A methionine flanked by aromatic side chains sits in the middle of this binding site, on a helix of a bacteriocin immunity protein from Gammaproteobacteria. Beyond the helix runs a loop rich in glutamate, and the binder, a nanobody, reaches across both. All structures and effects described here are predictions from a structural model, plausible but untested by experiment.

Target sequence: MSNKSILERLLIEIKKYEAAPKDRDEFAARFTSAIEALEAIPYSVLQESRDWQYRIEMEGYFNEEGFESENEVVIPKLKNWVRDLIQKYS

Starting nanobody: EVQLLESGGGLVQPGGSLRLSCAASGFAFSSSYMSWVRQAPGKGPEWVSGIFPEGDFTYYAASVKGRFTISRDNSKNTLYLQMNSLRAEDTAVYYCARIRLHGGEFTLDPRGQGTLVTVSS

Computed backbone of the complex, before any changes:
Amino acid sequence: MSNKSILERLLIEIKKYEAAPKDRDEFAARFTSAIEALEAIPYSVLQESRDWQYRIEMEGYFNEEGFESENEVVIPKLKNWVRDLIQKYS
Amino acid sequence: EVQLLESGGGLVQPGGSLRLSCAASGFAFSSSYMSWVRQAPGKGPEWVSGIFPEGDFTYYAASVKGRFTISRDNSKNTLYLQMNSLRAEDTAVYYCARIRLHGGEFTLDPRGQGTLVTVSS
Repeated sequence: MSNKSILERLLIEIKKYEAAPKDRDEFAARFTSAIEALEAIPYSVLQESRDWQYRIEMEGYFNEEGFESENEVVIPKLKNWVRDLIQKYS
Repeated sequence: EVQLLESGGGLVQPGGSLRLSCAASGFAFSSSYMSWVRQAPGKGPEWVSGIFPEGDFTYYAASVKGRFTISRDNSKNTLYLQMNSLRAEDTAVYYCARIRLHGGEFTLDPRGQGTLVTVSS
């Protein structure tokens, strides 16, 4: 599977999660697995992906506990980050 | 050797404002998720607000949203809580804490003695 195919599929999965958030831990694992399957990417991208995984988990937990964000939310920014990877590494 | 030192509490009338500070040392503050937790007399701890390491995402309990603002200055290793429109039910000892999330389990790591906020007419 090409980097482009992996990342485009990942973006679809992120959009599905955003529309109906459930199974946060499974989603985070699938996100991490997709990034780890990419080839010829800098180590810094892997480090960024682990930071994003933690951000997904933290926001999900806050939402489940009934907390409200006052600023931008994580998932829209995550989609932008993935779109940037498609441009750079497809 | 992790240290968290809260300050800025005091006595204030309802509708008033206070700004709390938390001086941090002994850990990588700029890469840590941080929170404010409060404990009213005779009650368990209540999570008030959280902030991501870069300060780009902030979260609030419904009881304080719109009145409290969490912020951080990573160059000073300091966490802040601006508290406006204070109510009697905000009376508590306020603690800052590191947030740790591992395997979907969420834990708070408070280390300081806290700062007392009293809201009374």

Numbering is sequential along each chain and follows no antibody scheme. Residues belong to the nanobody unless marked as the target's. At the start, Y33 of CDR1, F52 of CDR2, and I99 and F106 of CDR3 surround that methionine, target M58, while T58 and Y60 pair their backbones with the target loop. Each variant is made from the best design so far, the parent, and compared with it.

We begin with D56R in CDR2, where the aspartate only grazes target N71, E72 and K77. Predicted binding is reduced, and D56 stays. The variant cannot be placed reliably on the target, so its contacts are unknown, but an arginine may be unwelcome near the positive charge of target K77.

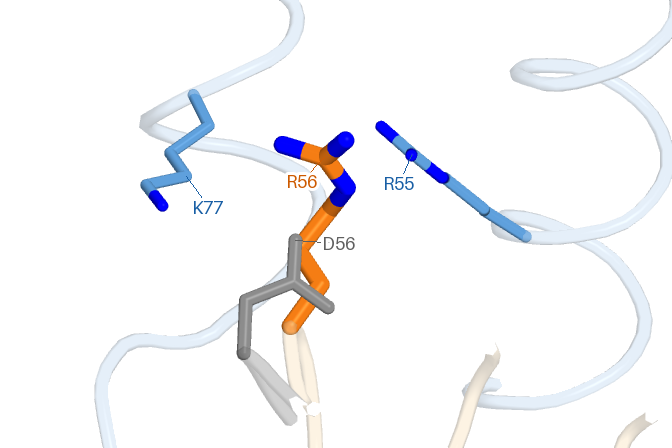
D56R laid onto the parent's pose near target R55 and K77, with the old side chain gray, the new one orange and target residues blue. Each close-up shows one of several predicted models, with close polar atoms joined by dashes; the text goes by what most predictions agree on, which may be fewer bonds.

Y33F/F106W alters two rings: Y33 lies against target Y54 and M58, and F106 against target M58 and Y61. The pair is computed to be unfavorable and is dropped. With no dependable pose, this variant alone cannot distinguish the cost of a missing hydroxyl from that of a larger ring.

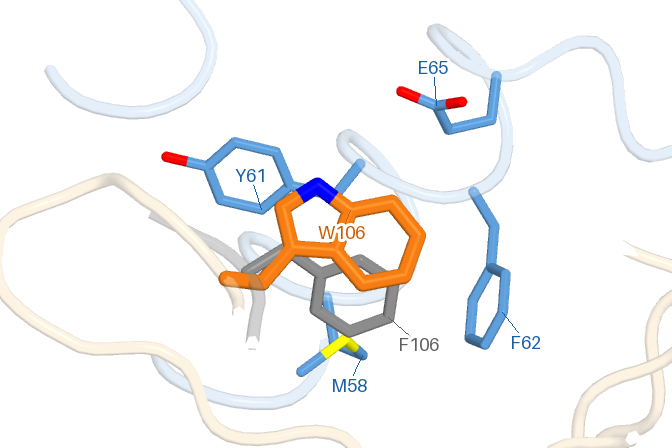
F106W beside target M58, Y61, F62 and E65.

D56I puts a branched hydrophobic group in place of the aspartate that skirts target N71, E72 and K77. This variant is predicted to bind more weakly, and its placement is uncertain. Since two quite different replacements both lose ground, the negative charge itself may be useful here.

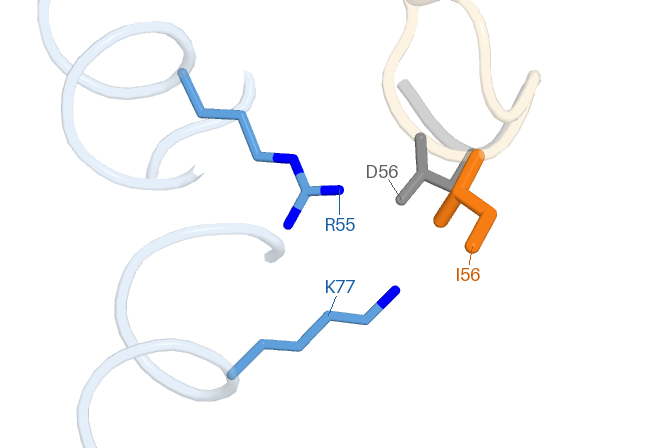
D56I near target R55 and K77.

F52 rests on target R55, M58, F62 and V74, and F52M exchanges its ring for a flexible chain. The edit is predicted to be damaging. No trustworthy structure emerges, although it is reasonable to suspect that methionine cannot reproduce the broad, rigid face of phenylalanine.

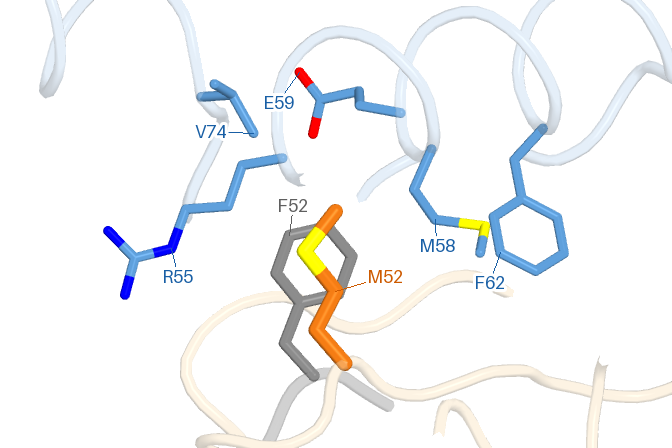
F52M among target R55, M58, E59, F62 and V74.

F106A cuts the CDR3 ring that meets target M58 and Y61 down to a methyl group. Predicted binding is improved, and this variant becomes the parent. A106 still touches target Y61, L101 now reaches that ring too, and the backbone of G104 gains a hydrogen bond to target R24. Removing bulk probably lets CDR3 settle differently, a reminder that a side chain can make contacts while obstructing those of its neighbors.

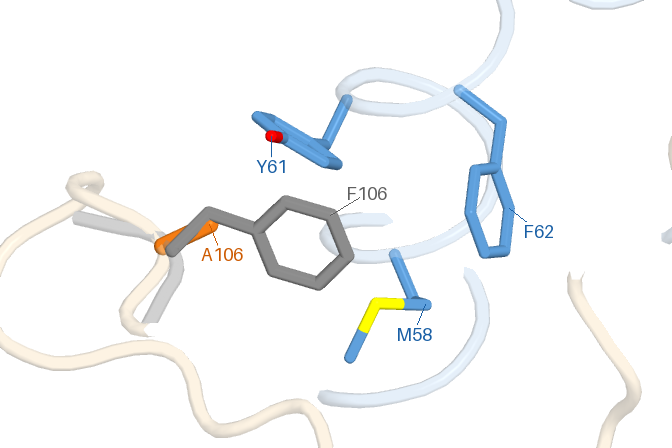
F106A with target M58, Y61 and F62.

In G50P/F57I, both edits fall in CDR2. G50 scarcely reaches target F62, while F57 covers target E72, V73, V74 and K77. The combination is predicted to be advantageous, and both edits are carried forward. P50 sits against target F62 and F67, and I57 keeps the partners of the old ring, though W47 and L101 lose touch with target Y61. Proline may fill a space beside the target's aromatic rings, but neither edit can be credited alone.

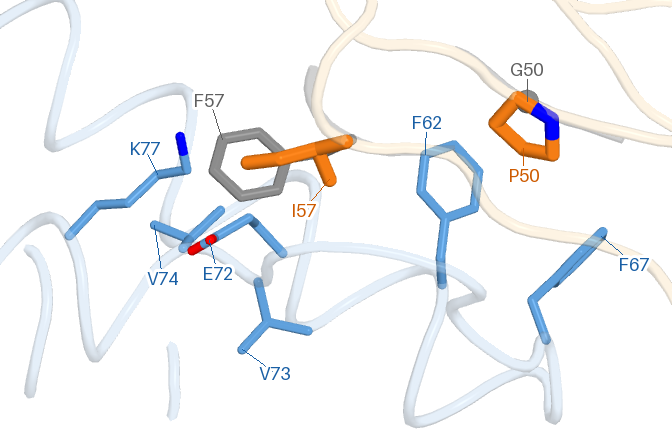
G50P/F57I with target F62, F67, E72, V73, V74 and K77.

F52I replaces the ring that, in this parent, contacts target R55, M58 and V74. The variant is predicted to bind far more weakly. I52 merely brushes target R55, and the bond from G104 to target R24 disappears, although A61 picks up target F67. Hydrophobicity is apparently insufficient at position 52 without the reach and flat shape of a ring.

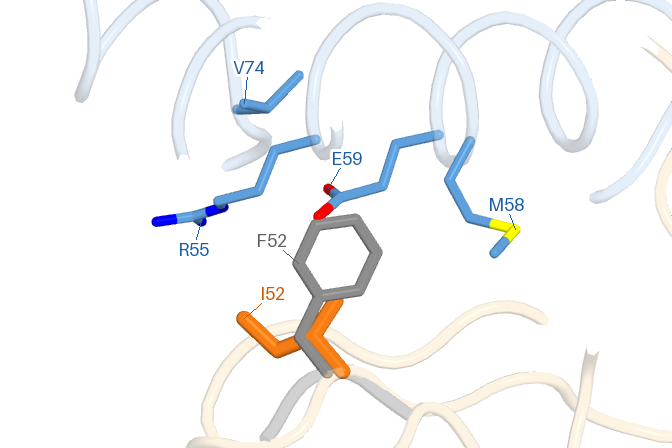
F52I facing target R55, M58, E59 and V74.

Next comes Y33P, at the CDR1 tyrosine that leans on target Y54 and M58. It is computed to be strongly unfavorable. Proline touches the same two residues, but L101 loses its backbone hydrogen bond to target Y54, I99 leaves target M58, and I57 leaves target K77. New polar contacts, including a salt bridge from D56 to target R55, do not compensate. Such scattered changes suggest that the ring helps set how the whole nanobody sits.

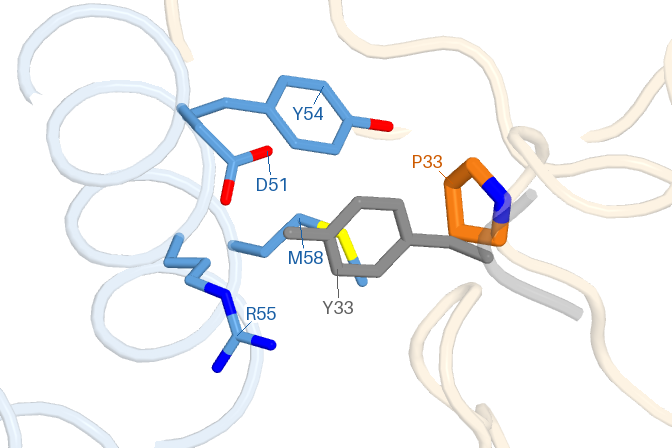
Y33P beside target D51, Y54, R55 and M58.

Y33W/Y59H enlarges the ring on target Y54 and M58 and shrinks one in CDR2. There, Y59 donates a hydrogen bond to target E59 and lies against target E59, F62, F67, E68 and S69. Predicted binding is greatly reduced. W33 adds target R55, while H59 keeps the hydrogen bond and gains one to the backbone of target E68 but gives up target F62. F52 also loses target M58, and T58 its backbone pairing with target E70. Either edit could be disturbing the fit.

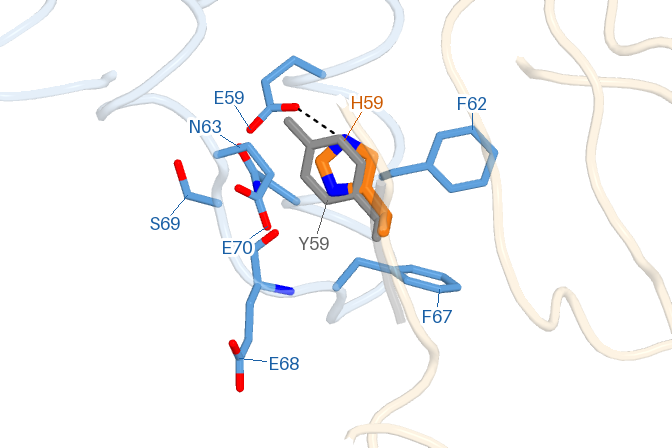
Y59H among target E59, F62, N63 and the loop from F67 to E70.

Y33D/F52Q makes two aromatic positions polar: Y33, on target Y54 and M58, and F52, on target R55, M58 and V74. Together the edits are predicted to be severely damaging. D33 touches target M58 and forms a salt bridge with target R55, but E54 loses its own bridge to that arginine, and Q52 hardly makes contact. The design seems to swap one ion pair for another while surrendering nonpolar packing.

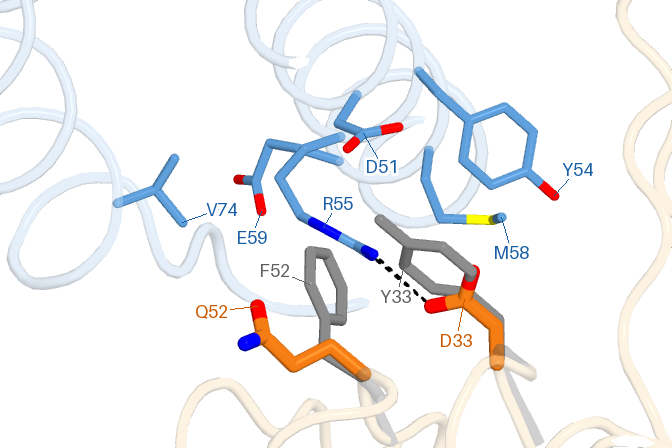
Y33D/F52Q with target D51, Y54, R55, M58, E59 and V74.

Y59R places a positive charge where the tyrosine bonds to target E59 and lines target F62 and the adjoining loop. This variant is predicted to bind much more weakly. R59 does form a salt bridge with target E59, along with a hydrogen bond to target S69. However, T58 loses its pairing with target E70, G104 its bond to target R24, and I57 its contact with target K77. The matched charges probably cannot repay the disruption elsewhere.

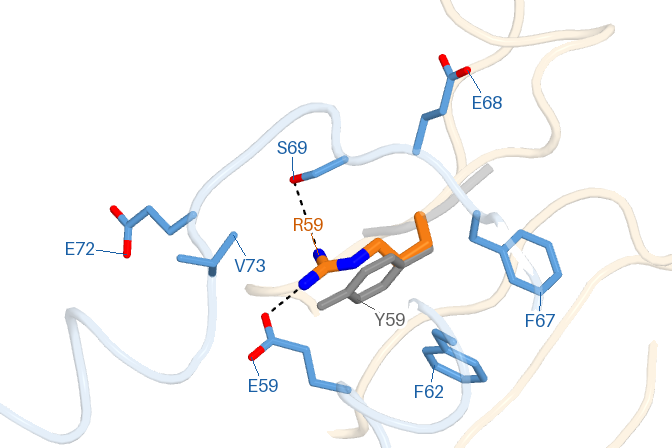
Y59R near target E59, F62, F67, E68 and S69.

In CDR3, L101 contacts target Y54, E57 and M58, and its backbone bonds to target Y54. The edit L101M is computed to be favorable, giving a new parent. Methionine preserves all of these interactions and extends to target Y61, while A61 gains contact with target F67. The longer, unbranched chain likely follows the helix surface more easily.

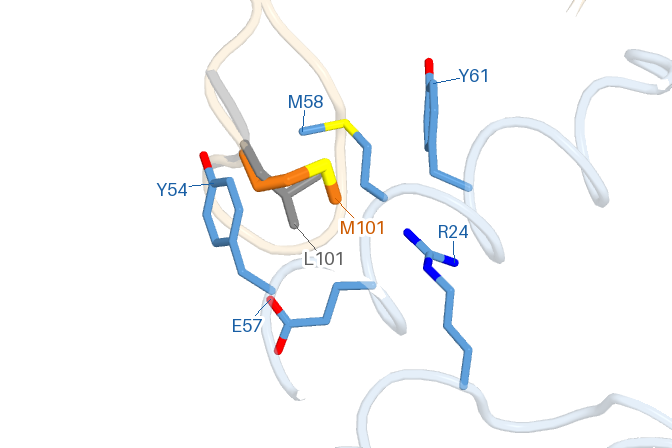
L101M with target R24, Y54, E57, M58 and Y61.

Y59W enlarges the tyrosine that now bonds to target E59 and rests along target F67, E68 and S69. Predicted binding is sharply reduced. Tryptophan retains the packing, adds target F62 and bonds to target N63, but the hydrogen bond to target E59 is gone and I57 slips off target K77. Taken with histidine and arginine, this suggests that the position needs both the shape of tyrosine and its hydroxyl.

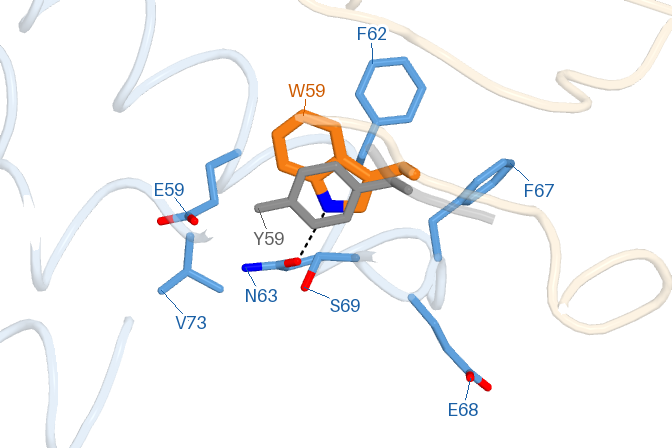
Y59W among target E59, F62, N63, F67, E68 and S69.

F52Y/E105I adds a hydroxyl to the ring on target R55, M58, E59 and V74, and replaces a CDR3 glutamate lying against target Y61. The pair is computed to be highly unfavorable. Y52 makes hydrogen bonds to the target backbone at R55 and E59, but I57 loses target E72 and V73, and I105 is almost clear of target Y61. Accommodating the hydroxyl may displace CDR2, although the edit at 105 could also be responsible.

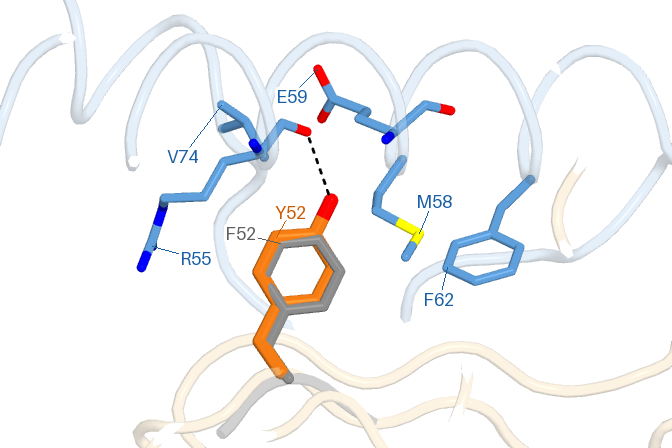
F52Y facing target R55, M58, E59, F62 and V74.

Y33W now appears alone, replacing the tyrosine on target Y54 and M58. It is predicted to be very damaging. Tryptophan has the same partners and no contact changes elsewhere, so the contacts do not explain the loss. The larger ring may simply fit poorly.

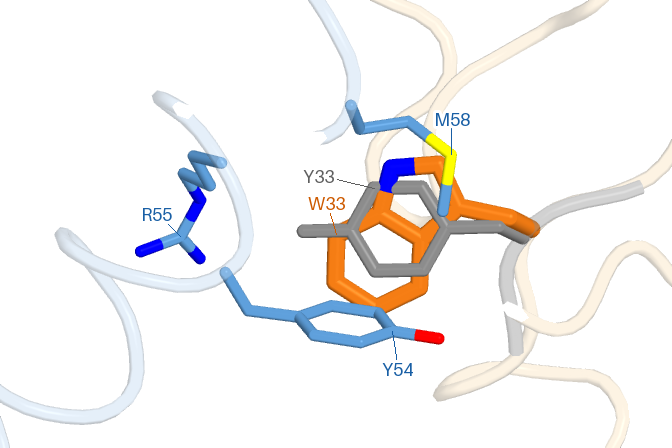
Y33W beside target Y54, R55 and M58.

I57Y/Y59T changes the isoleucine spanning target E72, V73, V74 and K77, together with the tyrosine between target E59 and the loop. The variant is predicted to bind more weakly. Y57 touches only target E59 and V73, while T59 meets target F62 and F67 and bonds to the target backbone at E68 and S69. These gains plausibly fall short of replacing the bond to target E59 and the wider coverage of I57.

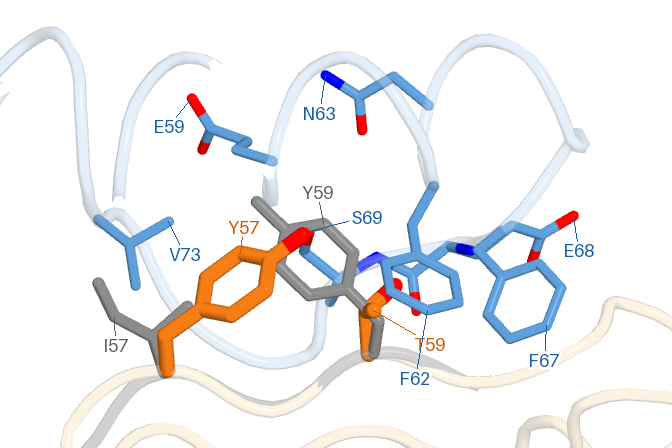
I57Y/Y59T with target E59, F62, N63, F67, E68, S69 and V73.

I57D introduces an acid where isoleucine lies across target E72, V73, V74 and K77. Predicted binding is reduced. D57 forms a salt bridge with target K77 but abandons the packing, and K65 loses its hydrogen bond to the backbone of target S69. Covering the two valines appears to be worth more than pairing with the lysine.

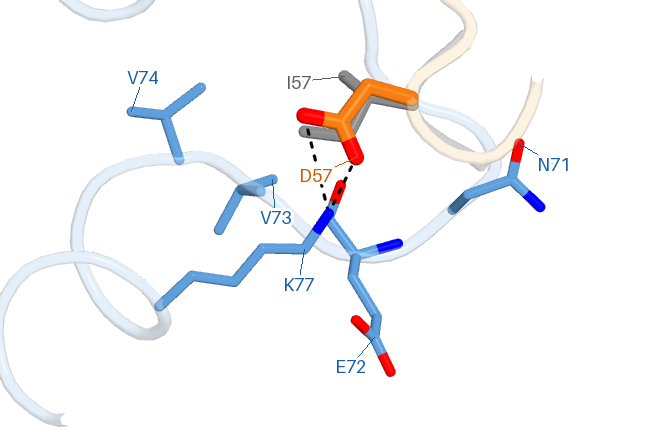
I57D near target N71, E72, V73, V74 and K77.

Y33F removes only the hydroxyl from the ring on target Y54 and M58. Predicted binding is essentially unchanged, and the parent is retained. F33 keeps both partners and adds target R55, so the six-membered ring seems to be what matters. This also points to F106W as the likelier liability in Y33F/F106W, though that variant had a different parent.

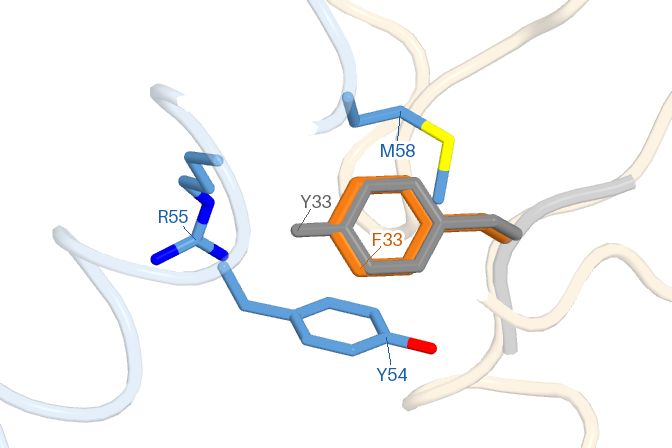
Y33F beside target Y54, R55 and M58.

The best design overall is G50P/F57I/L101M/F106A. It is predicted to bind far more tightly than the starting nanobody, with moderate confidence in the modelled interface.

Final nanobody: EVQLLESGGGLVQPGGSLRLSCAASGFAFSSSYMSWVRQAPGKGPEWVSPIFPEGDITYYAASVKGRFTISRDNSKNTLYLQMNSLRAEDTAVYYCARIRMHGGEATLDPRGQGTLVTVSS

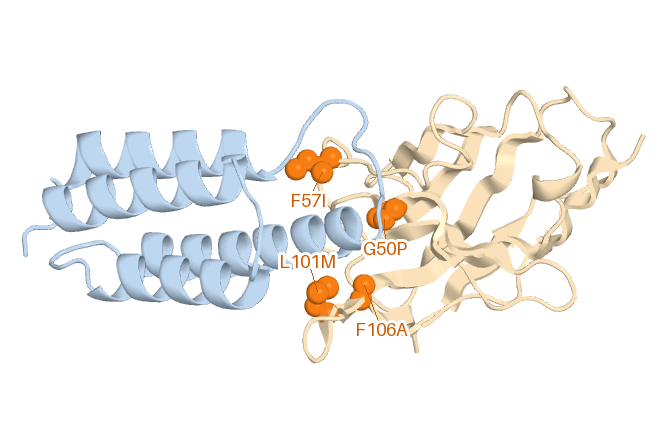
The final complex, with the target pale blue, the binder pale orange and the side chains that differ from the start as orange spheres.

Against this target, the predictions favor closely fitted nonpolar side chains around target M58: tyrosine or phenylalanine at binder position 33, phenylalanine at 52, and methionine at 101 reaching toward target Y61, with a small residue at 106 to leave CDR3 room. They favor P50 and I57 as a pair, one against target F62 and F67 and the other over target V73 and V74. Along the acidic loop, they favor Y59 bonded to target E59, with the backbone pairing of T58 and Y60 intact. Charges suit the margins, where E54, D56 and K65 meet target R55, K77 and E68, respectively, in the final model.

The changes to avoid are tryptophan or proline at 33, a nonaromatic residue at 52, replacement of D56 or Y59, and any new salt bridge that comes at the expense of existing packing or backbone hydrogen bonds.